# Mutations in a minibinder against a bacterial Knr4/Smi1-like domain-containing protein

Target sequence: MKVSAAEWYEDIMKMCKVMESLGWTYTAEGPASAEKISEFEKETGCQIPDEYKEWLGLTASLTIDDCDFSLFMPEDAGENEKGFRMFAVGSVSAREYFINADSGKMFVYDDLMQETKEFDSLDDMIFDMYARIEMYADEDFGDEWQDAYDEMFPEE

Starting binder: LEELFEILKAIEDGLQKTTDLRALNKAELKVYRQILSFLERYAKGGLSEEEKKELSEKGENILEEFKKIFPNFRIKRYREDGKIKYKLIKLNI

The predicted pose of the binder on its target:
Amino acid sequence: MKVSAAEWYEDIMKMCKVMESLGWTYTAEGPASAEKISEFEKETGCQIPDEYKEWLGLTASLTIDDCDFSLFMPEDAGENEKGFRMFAVGSVSAREYFINADSGKMFVYDDLMQETKEFDSLDDMIFDMYARIEMYADEDFGDEWQDAYDEMFPEE
Amino acid sequence: LEELFEILKAIEDGLQKTTDLRALNKAELKVYRQILSFLERYAKGGLSEEEKKELSEKGENILEEFKKIFPNFRIKRYREDGKIKYKLIKLNI
């Protein structure tokens, strides 16, 4: 089952509002401009994957300070040891998320576990990140955050 | 404690390979998040002996919940290159 970028954005924004009411801090910018995306592609000579452009059409930068979560406009991170170029796109905790500029695949590097994982889709990558947001919410608030979520956004 | 880490890490890896994590229900997702939390706390290190005991108890509880919530899985203990390893096996039932 695949969740769209717009559905993920809505779900994360609901979570952000719940967690803000409990004391967390987030920042959400508006959509990335087509001009800014085009400038990045011209400067790098590489194309941002269409799936990630869908996300950028919702927000150019989304951060949650309390769990070191971020998703943002791609940044050129140079070549890795294997010689492929990569763009940084976000993080949560010790996990750094990238786009392989040669293949277009999104992947994570987990610095604590010293592991990499490729994602088949944006949906898979955002799920990976969202599960960690929820994990930190559990750590800070136990069941309280879920109770607050259910009260603020009762079942539809 | 190290053995619990290896078991729970194998469960995480096995779930990622065999299961559509997006399709997990609320109870399954809660167990998954507990596994993630355990793995991260262990990997960060710096645990006192009391903290290791607490984490071990938590890990045993997580493993019991996993077995209850995911009854179609088994954890296989095996030896590879002289080292004890674990892997998650999904039963086709």
């Amino acid at each position: 089952m695949k969740v769209s970028a717009a559905e993920w954005y809505e779900d994360i924004m609901k979570m952000c509002k719940v967690m803000e009411s409990l004391g967390w801090t987030y920042t959400a910018e508006g959509p990335a401009s087509a001009e800014k995306i085009s400038e990045f592609e011209k400067e790098t000579g590489c194309q941002i994957p269409d799936e990630y452009k869908e996300w950028l059409g919702l927000t150019a930068s989304l951060t949650i300070d309390d769990c070191d979560f971020s998703l943002f406009m791609p940044e050129d991170a140079g070549e890795n040891e294997k010689g492929f170029r990569m763009f940084a796109v976000g993080s949560v905790s010790a996990r750094e998320y990238f786009i392989n500029a040669d293949s277009g695949k999104m992947f994570v590097y987990d610095d604590l576990m010293q592991e990499t994982k490729e994602f088949d889709s944006l949906d898979d990558m955002i799920f990976d990140m969202y599960a960690r947001i929820e994990m930190y919410a559990d750590e800070d608030f136990g069941d309280e955050w879920q109770d607050a979520y259910d009260e603020m956004f009762p079942e539809e | 404690l190290e053995e619990l880490f290896e078991i729970l890490k194998a469960i995480e890896d096995g779930l990622q390979k065999t299961t559509d994590l997006r399709a997990l229900n609320k109870a399954e997702l809660k167990v998954y998040r507990q596994i993630l939390s355990f793995l991260e706390r262990y990997a960060k290190g710096g645990l006192s002996e009391e903290e290791k005991k607490e984490l071990s108890e938590k890990g045993e509880n997580i493993l019991e919940e996993f077995k209850k919530i995911f009854p179609n899985f088994r954890i296989k203990r095996y030896r590879e290159d002289g080292k004890i390893k674990y892997k998650l096996i999904k039963l086709n039932i």

The site on the Knr4/Smi1-like protein combined the hydrophobic side chains of F127, M135 and Y136 with a series of acidic helical residues from D123 to D150. It also included the target's N-terminus, loop residues S93, L112 and M113, and strand residues E115 and K117. The 93-residue binder engaged it through helix 1, helix 2 and the intervening loop.

All structures and binding effects were computed, not measured. Each mutant was made from, and compared with, the best design at that point, called the parent sequence.

## 1. E12Q+L29M

E12Q+L29M left computed binding about unchanged. In binder helix 1, Q12 gave up the salt bridge from E12 to target R132. In helix 2, M29 retained leucine's contact with target F127 and also reached A131. The loss and gain may have cancelled, or both may have mattered little. Neither mutation was kept.

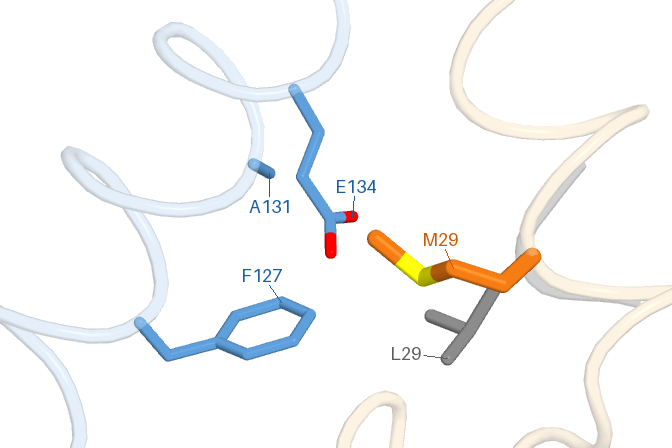
L29M beside target F127, A131 and E134, with the old side chain gray, the new one orange and target residues blue. In every panel, a dashed line is a polar contact in that particular model; some don't hold up in repeat predictions, and the text doesn't count them.

## 2. E2K+R22K

E2K+R22K was predicted to be roughly neutral and was not adopted. Binder position 2 had no stable contact with the target as either residue. In the loop, K22 preserved arginine's salt bridges to target D123 and D124 but lost its hydrogen bond to the M1 backbone. Either positive side chain appeared to suit this acidic patch.

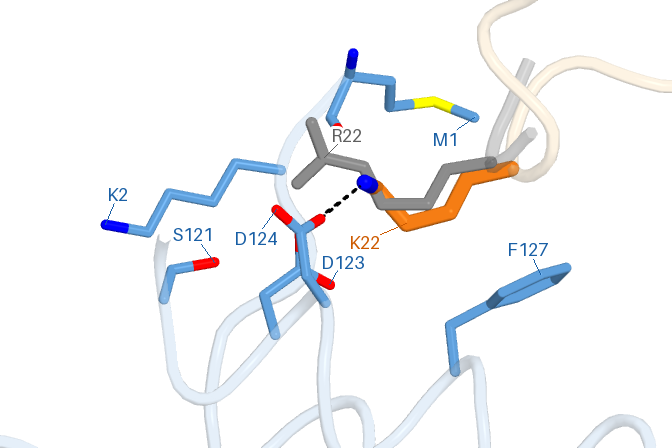
R22K with target M1, D123, D124 and F127.

## 3. K26L+S37A

K26L+S37A was predicted to destabilize the complex greatly. In helix 2, K26 had only grazed target Q146 and D150, and leucine made no lasting contact. A37 still lay against target M135 and E139 but lacked the hydroxyl that had hydrogen-bonded to E139. Binder E12 and D20 also lost their bonds to target R132 and M1, respectively. Polar residues probably suited this acidic surface better, although the mutations were not separated.

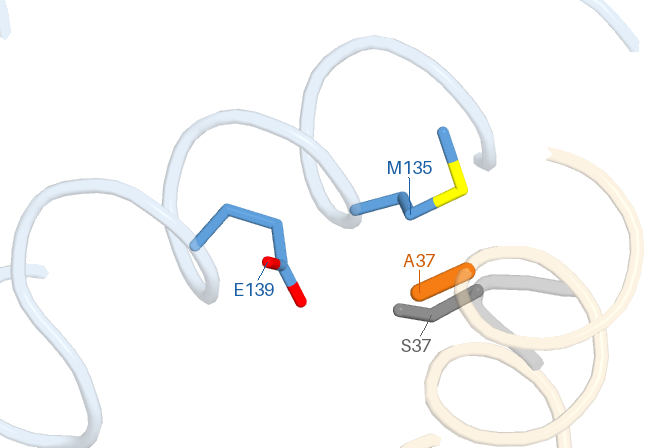
S37A next to target M135 and E139.

## 4. R22S+E40Q

Computed binding went down sharply with R22S+E40Q. Binder R22 had paired with target D123 and D124, while E40 in helix 2 had hydrogen-bonded to target S93 and Y136. The mutant could not be placed reliably, leaving its contacts unknown. Serine cannot form those salt bridges and glutamine is a weaker acceptor than glutamate, so either could have contributed.

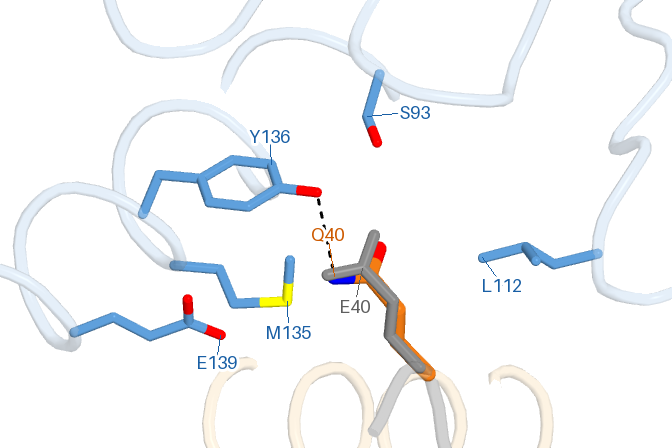
E40Q with target S93, L112, Y136 and E139.

## 5. R22N+R33S

R22N+R33S was expected to be a much weaker binder. It removed the loop arginine facing target D123 and D124, along with the helix 2 arginine that formed salt bridges to target E134 and D138. No dependable binding mode emerged, plausibly because short, neutral side chains could complement neither acidic patch.

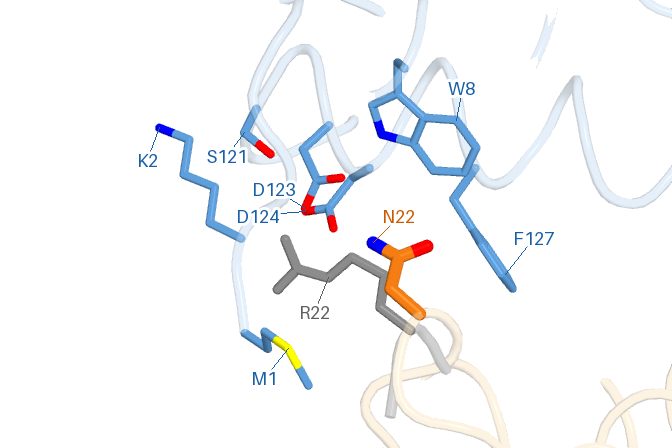
R22N, overlaid on the pose of the parent sequence, near target M1, D123, D124 and F127.

## 6. L36F+K44L

For L36F+K44L, the prediction was a strongly destabilized complex. In helix 2, L36 had rested against target R132 and M135, and K44 against target L112. The mutant's placement was uncertain, so its contacts offered no explanation. Crowding by the ring at 36 and loss of the charged tip at 44 were both possible causes.

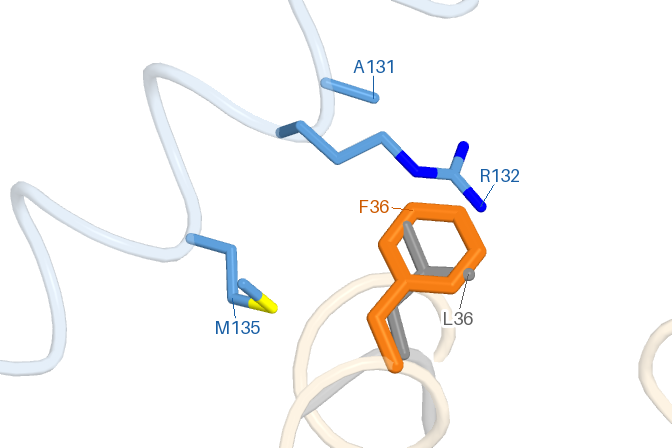
L36F beside target A131, R132 and M135.

## 7. L21E+R33Y

L21E+R33Y lowered computed binding by a large margin. Binder loop residue L21 had covered target F127, and R33 had paired with target E134 and D138. Although no trustworthy arrangement was obtained, putting a carboxylate beside an aromatic ring and removing a cation from an acidic patch were both likely to be unfavorable.

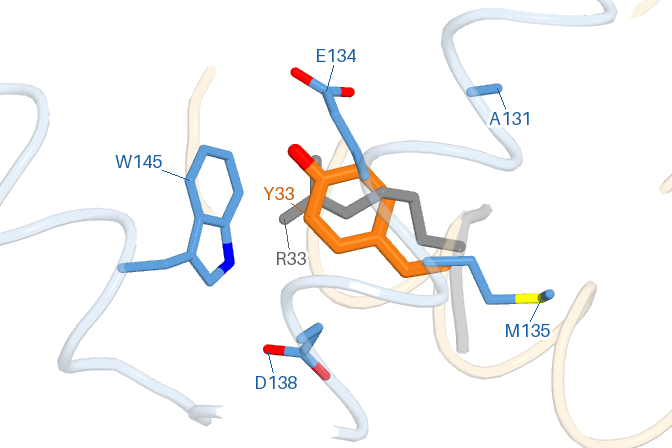
R33Y with target E134, M135, D138 and W145.

## 8. F5Y+K9E

A far weaker binder was expected from F5Y+K9E. In helix 1, Y5 maintained phenylalanine's contact with target M113, but the charge reversal at 9 abolished the salt bridge to target E115. Binder E12 also disengaged from target R132, and binder A43 from target M113. Repulsion between the new glutamate and E115 was a plausible cause, though the tyrosine could have contributed.

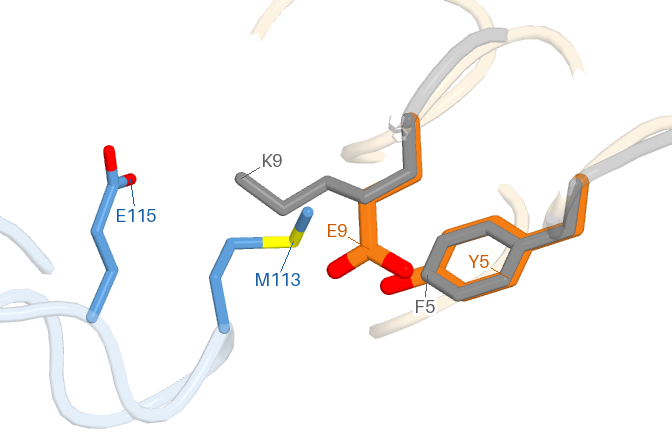
F5Y+K9E opposite target M113 and E115.

## 9. R22K+K44R

R22K+K44R was predicted to stabilize the complex and became the parent sequence. Binder K22 kept the salt bridges to target D123 and D124 and the hydrogen bond to the M1 backbone, and added packing against M1. R44 stayed against target L112 and gained a hydrogen bond to S93, while binder E40 now touched L112 too. Since R22K had appeared neutral in mutant 2, arginine's longer reach and extra donors at 44 were the likelier benefit, but K44R was never tested alone.

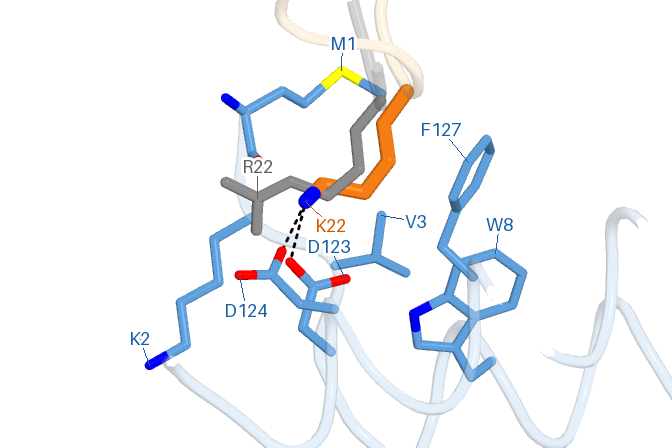
R22K among target M1, W8, D123, D124 and F127.

## 10. L36V+A43I

With L36V+A43I, computed binding fell steeply. In helix 2 of the new parent sequence, L36 contacted target R132, and A43 sat against target L112 and M113. The mutant had no well-defined position on the target. Both replacements are β-branched and less favorable in helices; valine may also have been too short, or isoleucine too bulky.

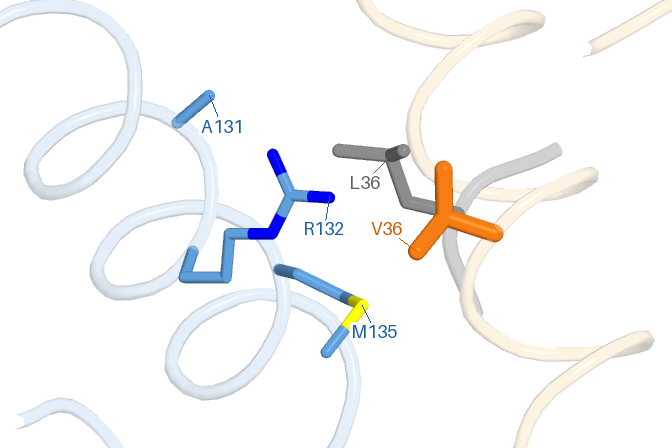
L36V near target A131, R132 and M135.

## 11. D20L+K26L

D20L+K26L was predicted to destabilize the complex severely. Binder loop residue D20 had hydrogen-bonded to the target's M1 backbone, and in this parent sequence K26 formed a salt bridge with target D150. Neither leucine found a steady partner, and binder Q16 and L29 lost their contacts with target K117 and F127, respectively. Polar interactions had apparently been surrendered without any hydrophobic packing in return.

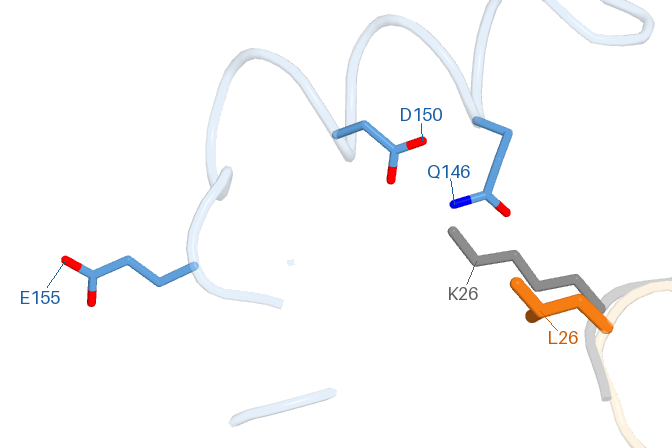
K26L with target Q146, D150 and E155.

## 12. D20Y+R44F

D20Y+R44F was expected to be a weaker binder. Y20 remained against target M1, with its hydrogen bond shifted to the backbone of K2. Binder F44 lost the hydrogen bond to target S93 and only skimmed L112. The contacts pointed more toward position 44, where a rigid nonpolar ring could not mimic arginine, without excluding a cost at 20.

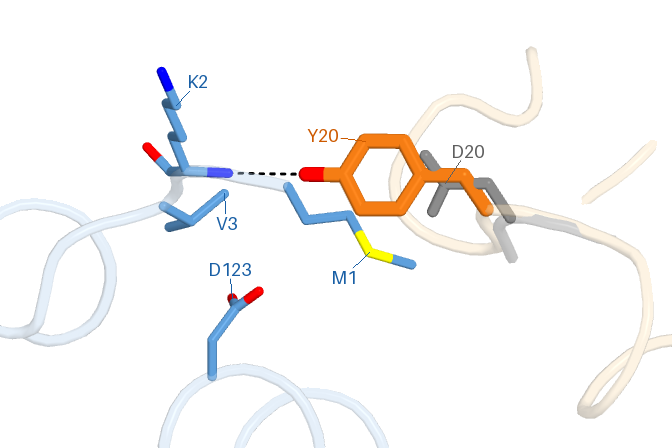
D20Y beside target M1, K2, V3 and D123.

## 13. Q16E+R33T

Computed binding went down with Q16E+R33T. In helix 1, E16 turned a hydrogen bond with target K117 into a salt bridge. Binder T33 still touched target M135 but lost the salt bridges to E134 and D138. Binder K30 picked up an ion pair with D138, and S37 gained packing against target E139, yet these gains seemingly fell short of replacing the arginine.

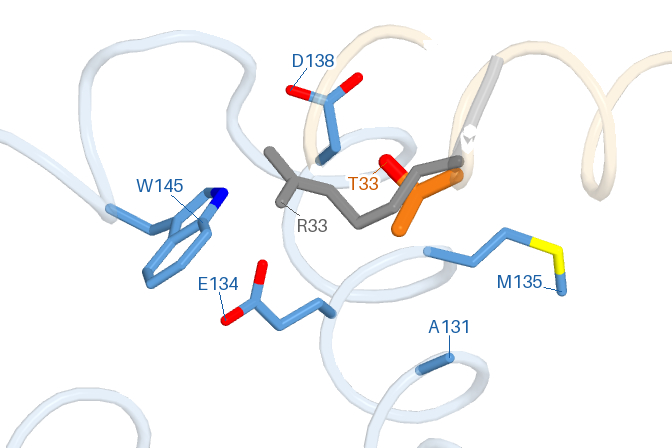
R33T facing target E134, M135 and D138.

## 14. K30H+E40L

K30H+E40L produced a large drop in computed binding. In helix 2, H30 lost lysine's salt bridge to target D143 and scarcely reached D138. Binder L40 lay against target M135 and Y136 but could not hydrogen-bond to S93 or Y136. Binder R44 also left target S93 and L112 to bond with Y136. Both the lost charge at 30 and this rearranged network may have mattered.

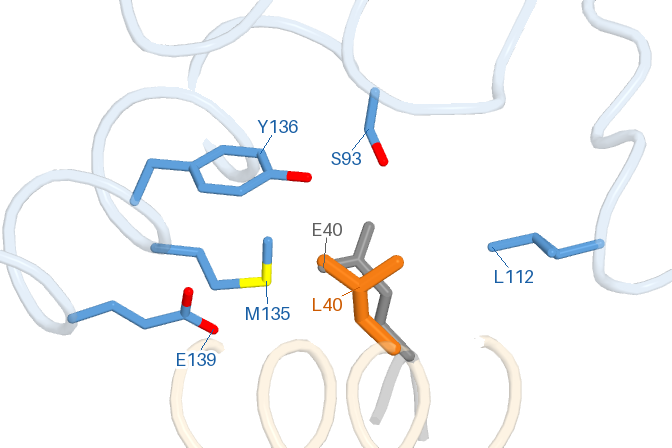
E40L among target S93, L112, M135, Y136 and E139.

## 15. K22R+E40D

K22R+E40D was expected to be a far weaker binder. R22 retained the salt bridges to target D123 and D124, though not the contacts with M1. Binder D40 remained near the like charge of target E139 but no longer bonded to S93 or Y136, and binder R44 lost its bond to S93. Because arginine and lysine had seemed interchangeable in mutant 2, the shorter acid at 40 was the more probable cause.

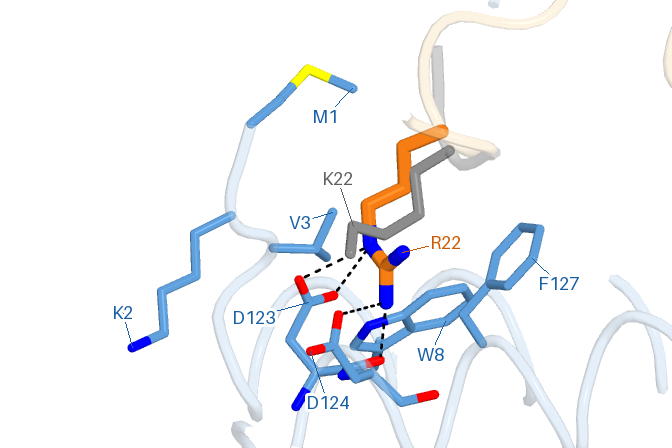
K22R with target M1, D123, D124 and F127.

## 16. L29M+K87E

Computed binding went up with L29M+K87E, and both mutations were carried forward. The longer, flexible M29 spanned target F127 and A131, where leucine had reached only F127. Position 87, in binder strand 2, had no persistent target contact before or after. The same methionine contacts had brought no net gain alongside E12Q in mutant 1, so packing did not fully explain the result, and neither mutation could be credited alone.

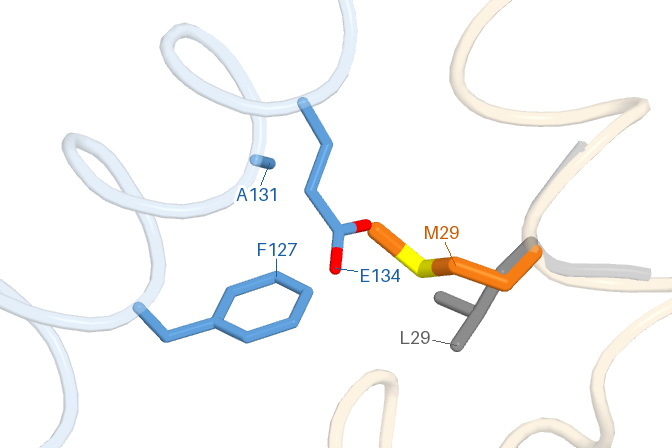
L29M next to target F127, A131 and E134.

## 17. Q16D+L39K

Q16D+L39K made little difference to computed binding, and the parent sequence was retained. Binder D16 replaced the hydrogen bond to target K117 with a salt bridge, and K39 in helix 2 settled against target M113, which leucine had only brushed. The cost of desolvating the new charges may have offset these contacts.

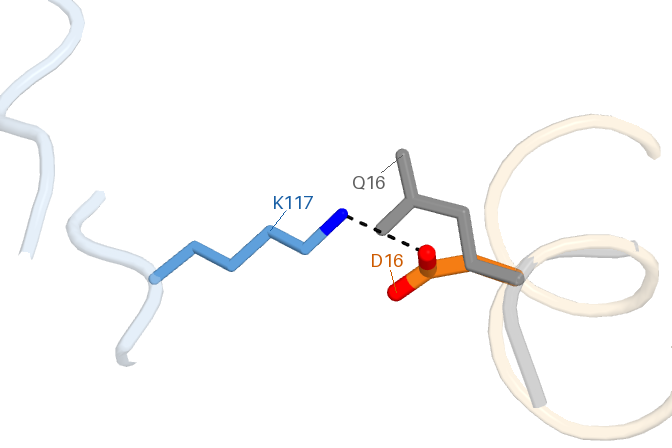
Q16D opposite target K117.

## Final design

The best design was R22K+L29M+K44R+K87E, from mutants 9 and 16. It was expected to be a far stronger binder than the starting design, and its interface was modelled with confidence.

Final sequence: LEELFEILKAIEDGLQKTTDLKALNKAEMKVYRQILSFLERYARGGLSEEEKKELSEKGENILEEFKKIFPNFRIKRYREDGKIKYELIKLNI

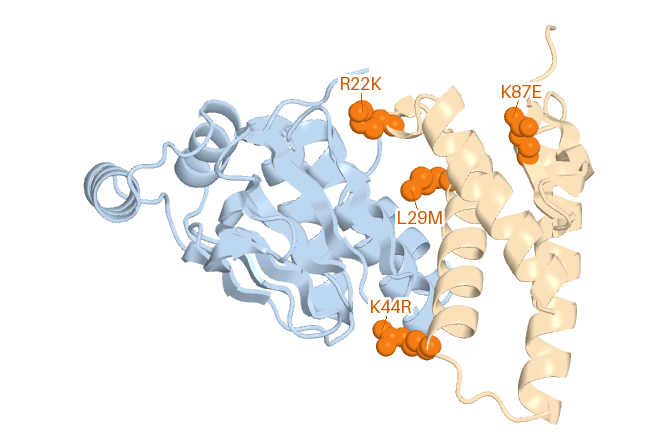
The final complex, with the target pale blue, the binder pale orange and side chains that differ from the start as orange spheres.

## What the predictions favored

Because mutations came in pairs, preferences at single positions were inferred. The predictions favored long, positive binder side chains opposite the target's acids: K9 at E115, lysine or arginine at 22 against D123 and D124, K26 at D150, K30 at D143, and R33 at E134 and D138. They also favored hydrogen bonds of suitable reach, from binder E40 to target S93 and Y136, R44 to S93, S37 to E139, and D20 to the M1 backbone. Binder position 16 appeared to accept an amide or an acid opposite target K117.

Hydrophobic packing came from binder L21, M29 and Y32 around target F127, L36 against target R132, and F5 and the small A43 at target M113. The predictions argued against neutralizing or reversing the interface's positive charges, shortening E40, exchanging bonded polar residues for hydrophobic ones, and introducing aromatic or β-branched residues at 36 or a bulky branched one at 43.